Client: What is the starting design, and how does it sit on its target?

Consultant: It is a nanobody against the Bacillaceae sporulation protein YabP, with both chains numbered sequentially rather than by an antibody scheme.

Target: MDSTGGKTVEHDVTMRGRKVIEITGVKQVESFDSEEFLLETVMGFLSIRGQNLQMKNLDVDKGVVSIKGKVYDLVYVDEHGGDKAKGLFSKLFK

Starting nanobody: QVQLQESGGGLVQAGGSLRLSCAASGTTIINKIMGWYRQAPGKQREWVAGINTRGNTDYADFVKGRFTISRDNAKNTVFLQMNSLKPEDTAVYYCNRLKPFRYRDDDPWGKGTQVTVSS

In silico complex, binder last:
Amino acid sequence: MDSTGGKTVEHDVTMRGRKVIEITGVKQVESFDSEEFLLETVMGFLSIRGQNLQMKNLDVDKGVVSIKGKVYDLVYVDEHGGDKAKGLFSKLFK
Amino acid sequence: QVQLQESGGGLVQAGGSLRLSCAASGTTIINKIMGWYRQAPGKQREWVAGINTRGNTDYADFVKGRFTISRDNAKNTVFLQMNSLKPEDTAVYYCNRLKPFRYRDDDPWGKGTQVTVSS
Repeated sequence: MDSTGGKTVEHDVTMRGRKVIEITGVKQVESFDSEEFLLETVMGFLSIRGQNLQMKNLDVDKGVVSIKGKVYDLVYVDEHGGDKAKGLFSKLFK
Repeated sequence: QVQLQESGGGLVQAGGSLRLSCAASGTTIINKIMGWYRQAPGKQREWVAGINTRGNTDYADFVKGRFTISRDNAKNTVFLQMNSLKPEDTAVYYCNRLKPFRYRDDDPWGKGTQVTVSS
């Protein structure tokens, strides 16, 4: 439960000028570097790849992440079958 | 250029222990989920253990209770303590960043470190 209560923030992705991307509905930044961010969102895990990516803003209370850089793609990570390791990727080791 | 250097493997009797190290260069691991993998001849590479950015860990069933993954962010290094080794653990062991889906630019695999467990 977030600290504000009420309805959770919807998940939106907004890109302005291919320079800044703002993501809402973010639960956690799982990992990042200058070429990739992996975010847990209310709609699943989102991979954002690009060049010279920088986290410009993180507001954990509002669930908002702003990333500056040249975005190449955004991919929602779907669970793949195969490995029976108890859904390792869906947990990401909580 | 990201490089991963695994070390600490060797020949050990069943029931023995080894500690593997993975030194990363060309990147820092502090903001990355890291894992250990292994590959025996003729088999596919399989995930063994993982550690997230918060220090929480998980393990494949076949090593649970015997292996422990850890990280030292100041040394940019990941470790795998392997206890109660079995002949079935014989493989080349690799570390890498965990990528739950597709890759854009492959993080390279290191050369790995051979672990051989004799009966």

CDR1 meets a target strand at F32 and D33. CDR2 and framework W47 gather around the target's tail, especially F93, while CDR3 reaches D33, E36, L38, R49, V77 and F89. Every structure and binding effect here is a computed judgment from a model of the interface, not a measurement.

Client: What do G50N in CDR2 and P100R in CDR3 do?

Consultant: Predicted binding is sharply reduced, and the starting design remains the incumbent. G50 grazed target F93, and P100 lay against L38, V77 and F89. That greasy patch may reject a charge, but the mutant has no reliable pose to inspect.

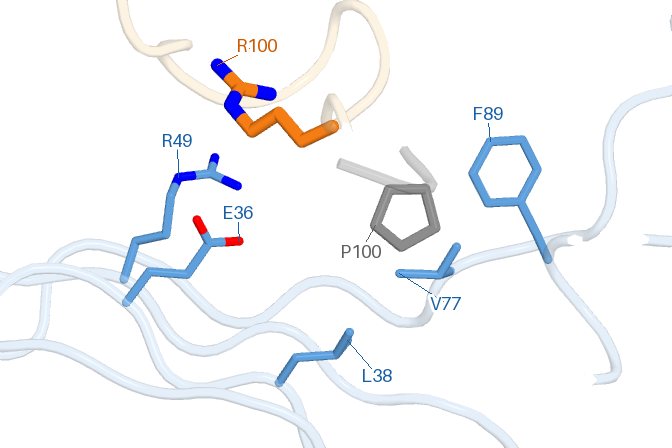
P100R overlaid on the earlier pose near target L38, V77 and F89, with the old side chain gray, the new one orange and target residues blue. Here and below, any dashes link polar atoms that lie close in one sampled model; the text goes by what most predictions agree on, which may be fewer bonds.

Client: And R97K with K99R, both in CDR3?

Consultant: Predicted binding is improved, making this the incumbent. K97 keeps the arginine's salt bridges to target D33 and E36, while position 99 goes from glancing contacts to none that persist. Binder I33 gains a backbone hydrogen bond to target S31, but some packing is lost elsewhere, so the cause is unclear.

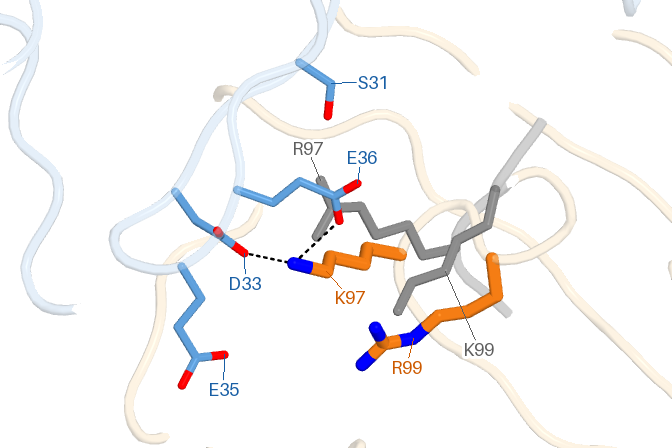
R97K and K99R with target S31, D33, E35 and E36.

Client: What about R54E in CDR2 with K97A?

Consultant: The pair is predicted to impair binding severely, so it is dropped. R54 bridged to target E30 and bonded to the K94 backbone, and K97 paired with D33 and E36. Neither replacement holds a contact, suggesting that this acidic surface favors positive partners.

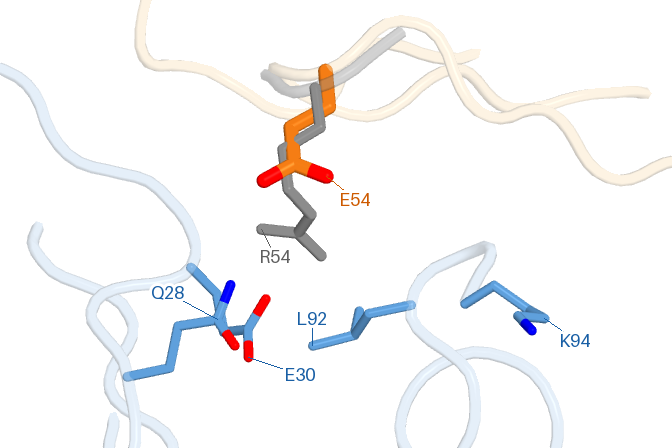
R54E with target Q28, E30, L92 and K94.

Client: How does N52T, in CDR2, fare alone?

Consultant: Predicted binding is reduced, and the incumbent stays. N52 hydrogen-bonded to the target's L92 backbone and rested on F93. Threonine only brushes L88, the pose moves, and binder N56 lets go of F93 and K94. Asparagine seems to help position the tail.

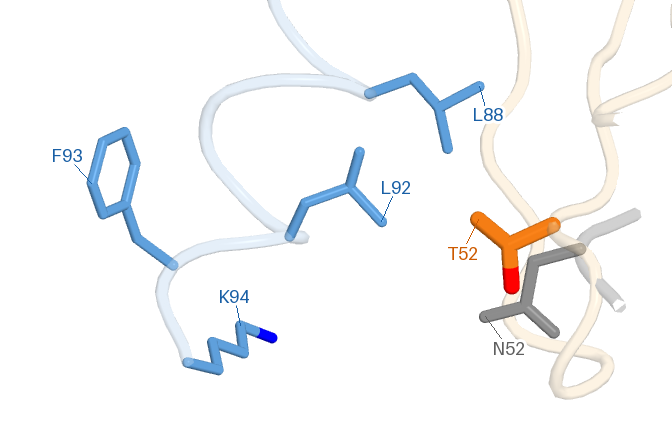
N52T with target L88, L92, F93 and K94.

Client: What happens with D58T in CDR2 and P100D?

Consultant: Predicted binding is greatly reduced, and neither edit is kept. D58 touched target F93 and P100 touched F89, but the mutant cannot be placed with confidence. Burying an aspartate by F89 could be costly, though D58T may also contribute.

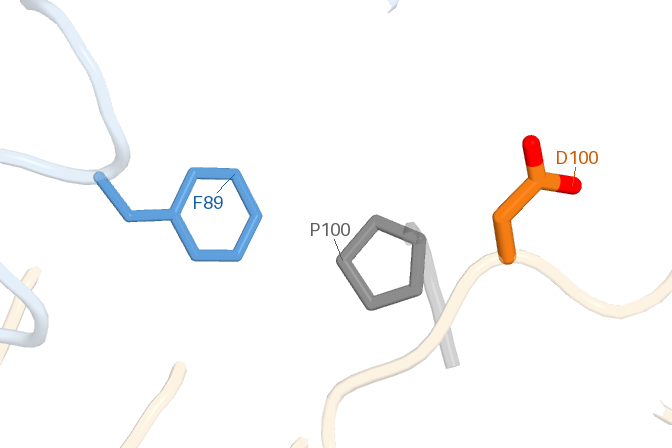
P100D overlaid on the earlier pose beside target F89.

Client: And N52W with R102H in CDR3?

Consultant: They are predicted to impair binding heavily and are discarded. Tryptophan trades the L92 hydrogen bond for packing on target E30, F45, L88 and F89 in a shifted pose. Histidine loses R102's contacts, including its salt bridge to D73 and hydrogen bond to S47. The new packing apparently cannot compensate.

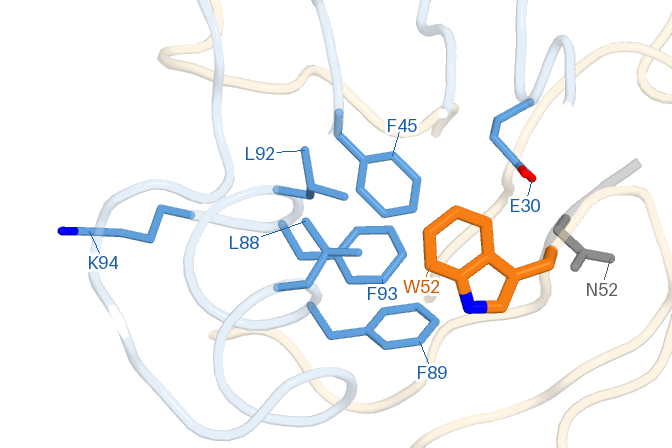
N52W with target E30, F45, L88, F89, L92 and F93.

Client: What about G50A with N52K?

Consultant: The incumbent holds, since predicted binding is reduced. A50 reaches target L92, and K52 retains both the L92 hydrogen bond and F93 contact. Yet the pose shifts, and binder W47 and N56 leave F93. Keeping that bond is evidently not enough.

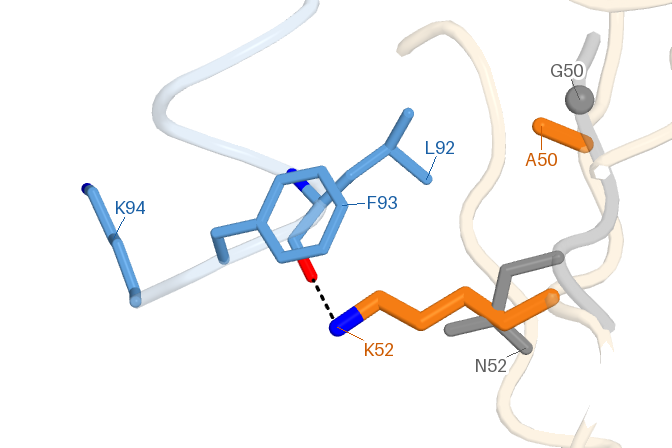
N52K and G50A with target L92, F93 and K94.

Client: What do L98F and P100F do in CDR3?

Consultant: They are predicted to improve binding, and both enter the incumbent. The old residues each touched target F89. Now F98 lies against K84, L88 and L92, and F100 against L38, V77 and L92, while binder D106 gains a salt bridge to R49. The rings plausibly fill this hydrophobic surface better, though neither can be credited alone.

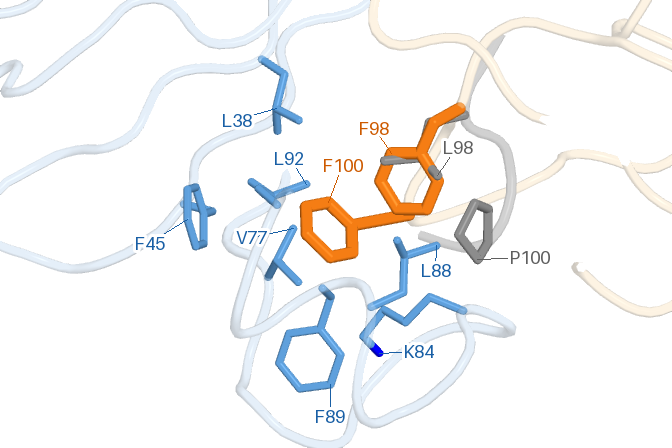
P100F and L98F with target L38, V77, K84, L88, F89 and L92.

Client: And R54Y with R102S?

Consultant: Predicted binding is reduced, so the incumbent stands. Tyrosine gives up the salt bridge to target E30 and merely skims Q28. Position 102 has no lasting contact before or after, which points toward R54Y, although binder D106 also loses its bridge to R49.

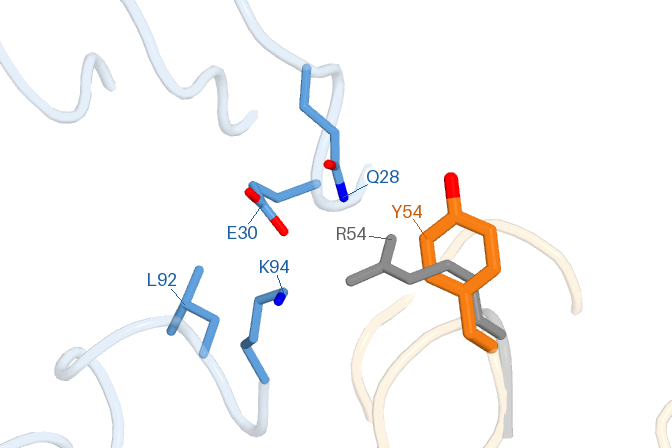
R54Y with target Q28, E30, L92 and K94.

Client: How about R54S with F100V?

Consultant: Predicted binding is strongly reduced, and both are rejected. Serine loses the bridge to target E30. Valine keeps L38 and V77 and adds S47, but misses L92, perhaps because it is too short to span sheet and tail.

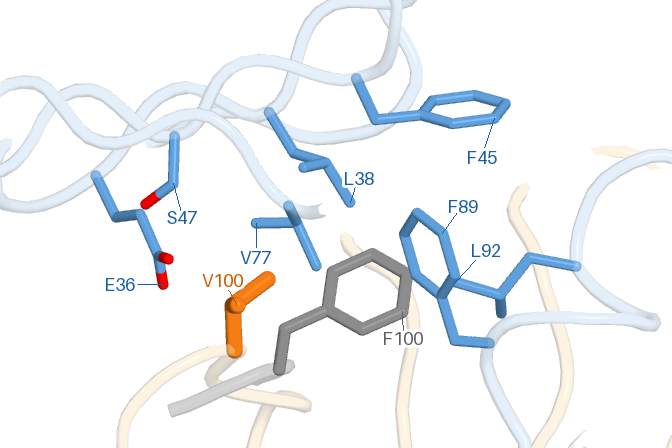
F100V with target L38, S47, V77, F89 and L92.

Client: What does N52V do by itself?

Consultant: It is predicted to impair binding drastically and is left out. In the incumbent, N52 bonds to the backbone of target L92 and F93. A valine side chain cannot, which may matter, but no dependable pose emerges.

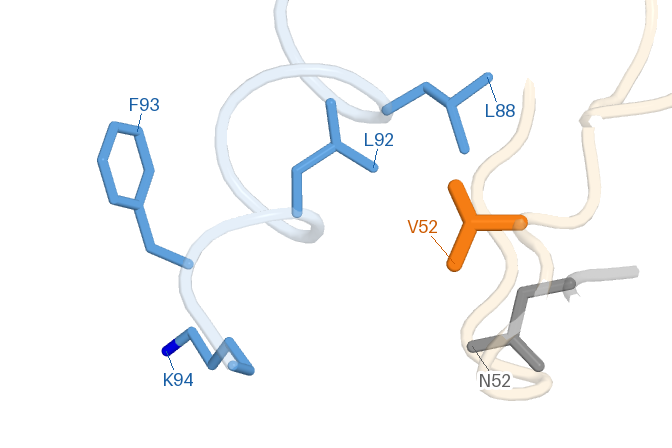
N52V with target L88, L92, F93 and K94.

Client: And N52S with F98I?

Consultant: Predicted binding is reduced, leaving the incumbent in place. Serine touches target L92 without asparagine's hydrogen bonds. Isoleucine gives up K84, L88 and L92 and just grazes E36. The pose moves and binder W47 loses F93, so the hold on the tail appears looser.

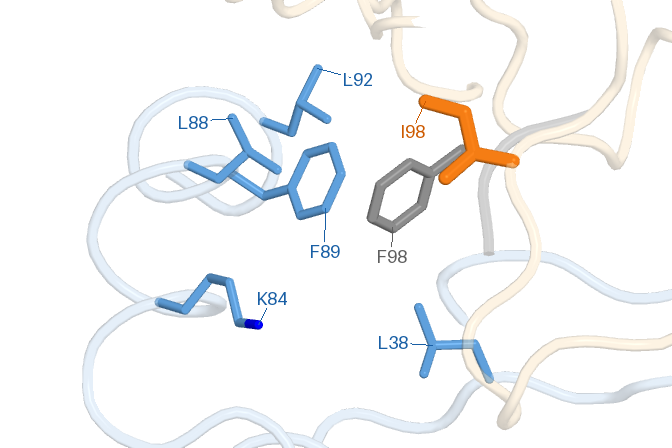
F98I with target L38, K84, L88, F89 and L92.

Client: What about N31Y and I33L in CDR1?

Consultant: This mutant is set aside, with predicted binding much reduced. Y31 preserves the backbone bond and packing with target F32. L33 still bonds to S31, but swaps packing on E30, S31 and F93 for L92. Isoleucine's shape may fit better, though these contacts hardly explain so large a drop.

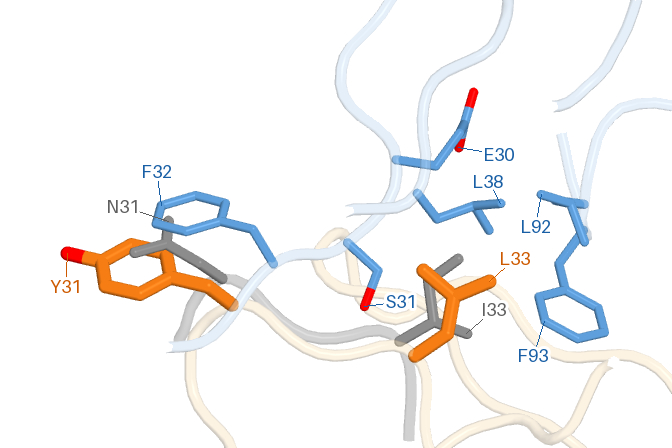
I33L and N31Y with target E30, S31, F32, L92 and F93.

Client: And K32R, also in CDR1?

Consultant: Predicted binding is improved, and this becomes the incumbent. Lysine engaged only target D33. Arginine keeps that salt bridge, adds another to E36, hydrogen-bonds to S31 and leans on F32. Its broad charged head seems to suit these clustered partners, even though binder R99 loses its bridge to E36.

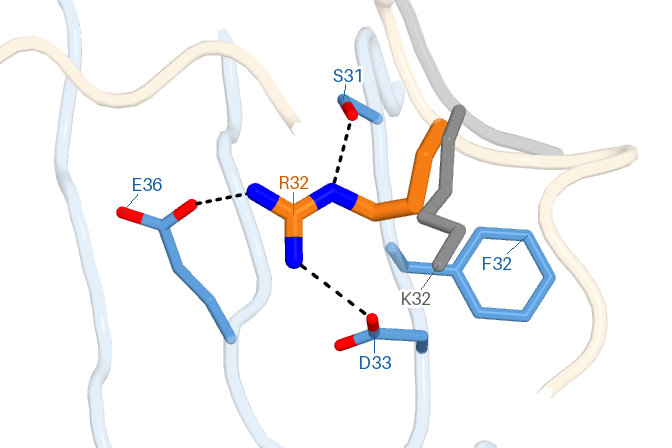
K32R with target S31, F32, D33 and E36.

Client: What happens when N52T is paired with R54D?

Consultant: Predicted binding is steeply reduced, so neither carries forward. The hydrogen bonds to target L92 and K94 disappear, with T52 only brushing L88 and D54 holding nothing. In the altered pose, binder I33, W47 and N56 all leave F93. Aspartate may also be repelled by target E30.

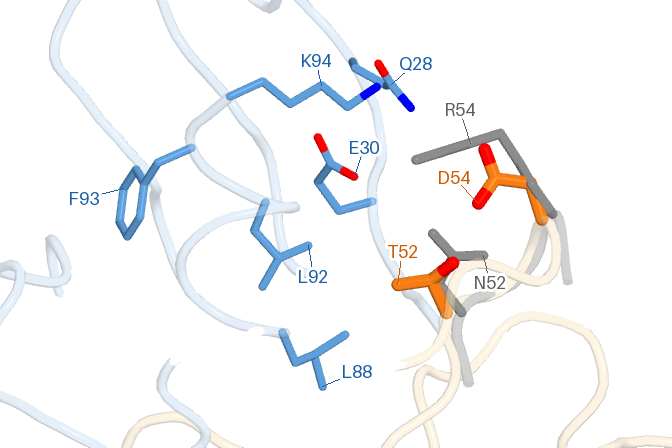
N52T and R54D with target Q28, E30, L88, L92, F93 and K94.

Client: And N52T with its CDR2 neighbor I51F?

Consultant: The combination is predicted to impair binding greatly and is not adopted. F51 loses isoleucine's faint contact with target F93, and T52 rests on L92 without bonding to it. The pose shifts, taking binder W47 and N56 off F93, which again suggests a disturbed tail.

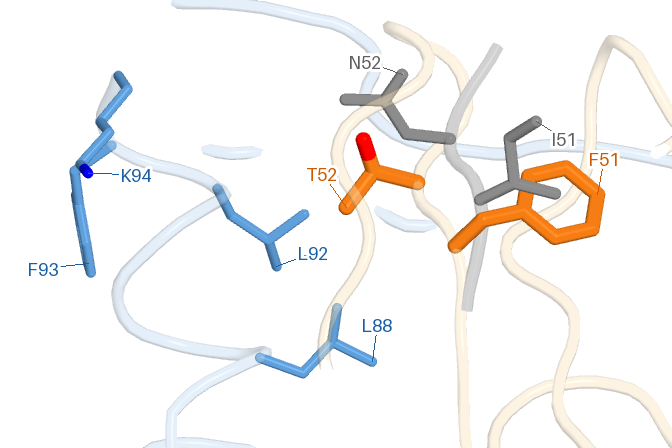
N52T and I51F with target L88, L92, F93 and K94.

Client: What about F98H with Y103G in CDR3?

Consultant: Predicted binding is far reduced, and the incumbent is retained. F98 sat against target F89 and L92, whereas the more polar histidine touches only L88. Glycine removes Y103's packing on R49 and may loosen the loop. Either could account for the loss.

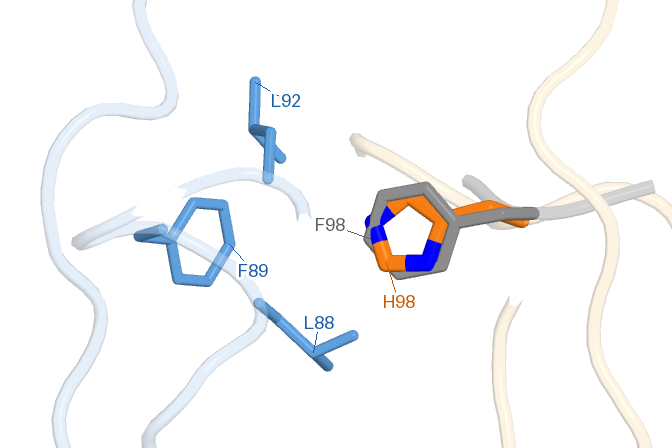
F98H with target L88, F89 and L92.

Client: Which design comes out best overall?

Consultant: The one carrying K32R, R97K, L98F, K99R and P100F. Its modelled interface is confident, and predicted binding is greatly improved over the start.

Final nanobody: QVQLQESGGGLVQAGGSLRLSCAASGTTIINRIMGWYRQAPGKQREWVAGINTRGNTDYADFVKGRFTISRDNAKNTVFLQMNSLKPEDTAVYYCNKFRFFRYRDDDPWGKGTQVTVSS

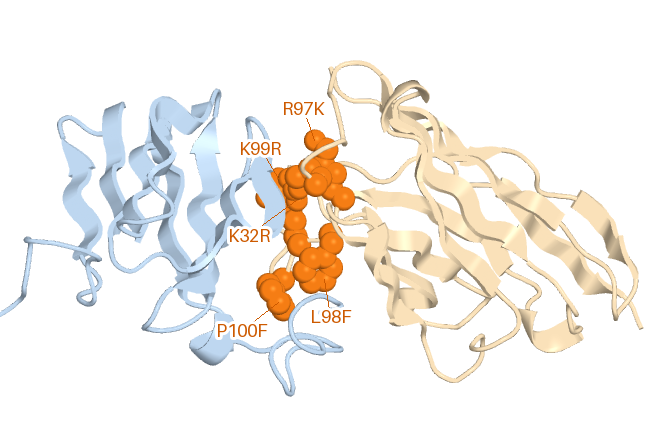
The whole final complex, with the target pale blue, the binder pale orange and side chains that differ from the start as orange spheres.

Client: So what does this target want from a binder?

Consultant: The predictions favor positive side chains at binder positions 32 and 97, facing target D33 and E36, with arginine preferred over lysine at 32. They favor phenylalanines at 98 and 100 over the hydrophobic patch of L38, V77, F89 and L92. They also favor keeping N52 to bond with the tail's backbone, and I33, W47 and N56 around target F93.

Avoid replacing N52, since every substitution comes with weaker predicted binding. Mutants that remove R54, put a charge at 100 or shrink the ring at 98 or 100 also fare worse, though that evidence comes only from paired edits.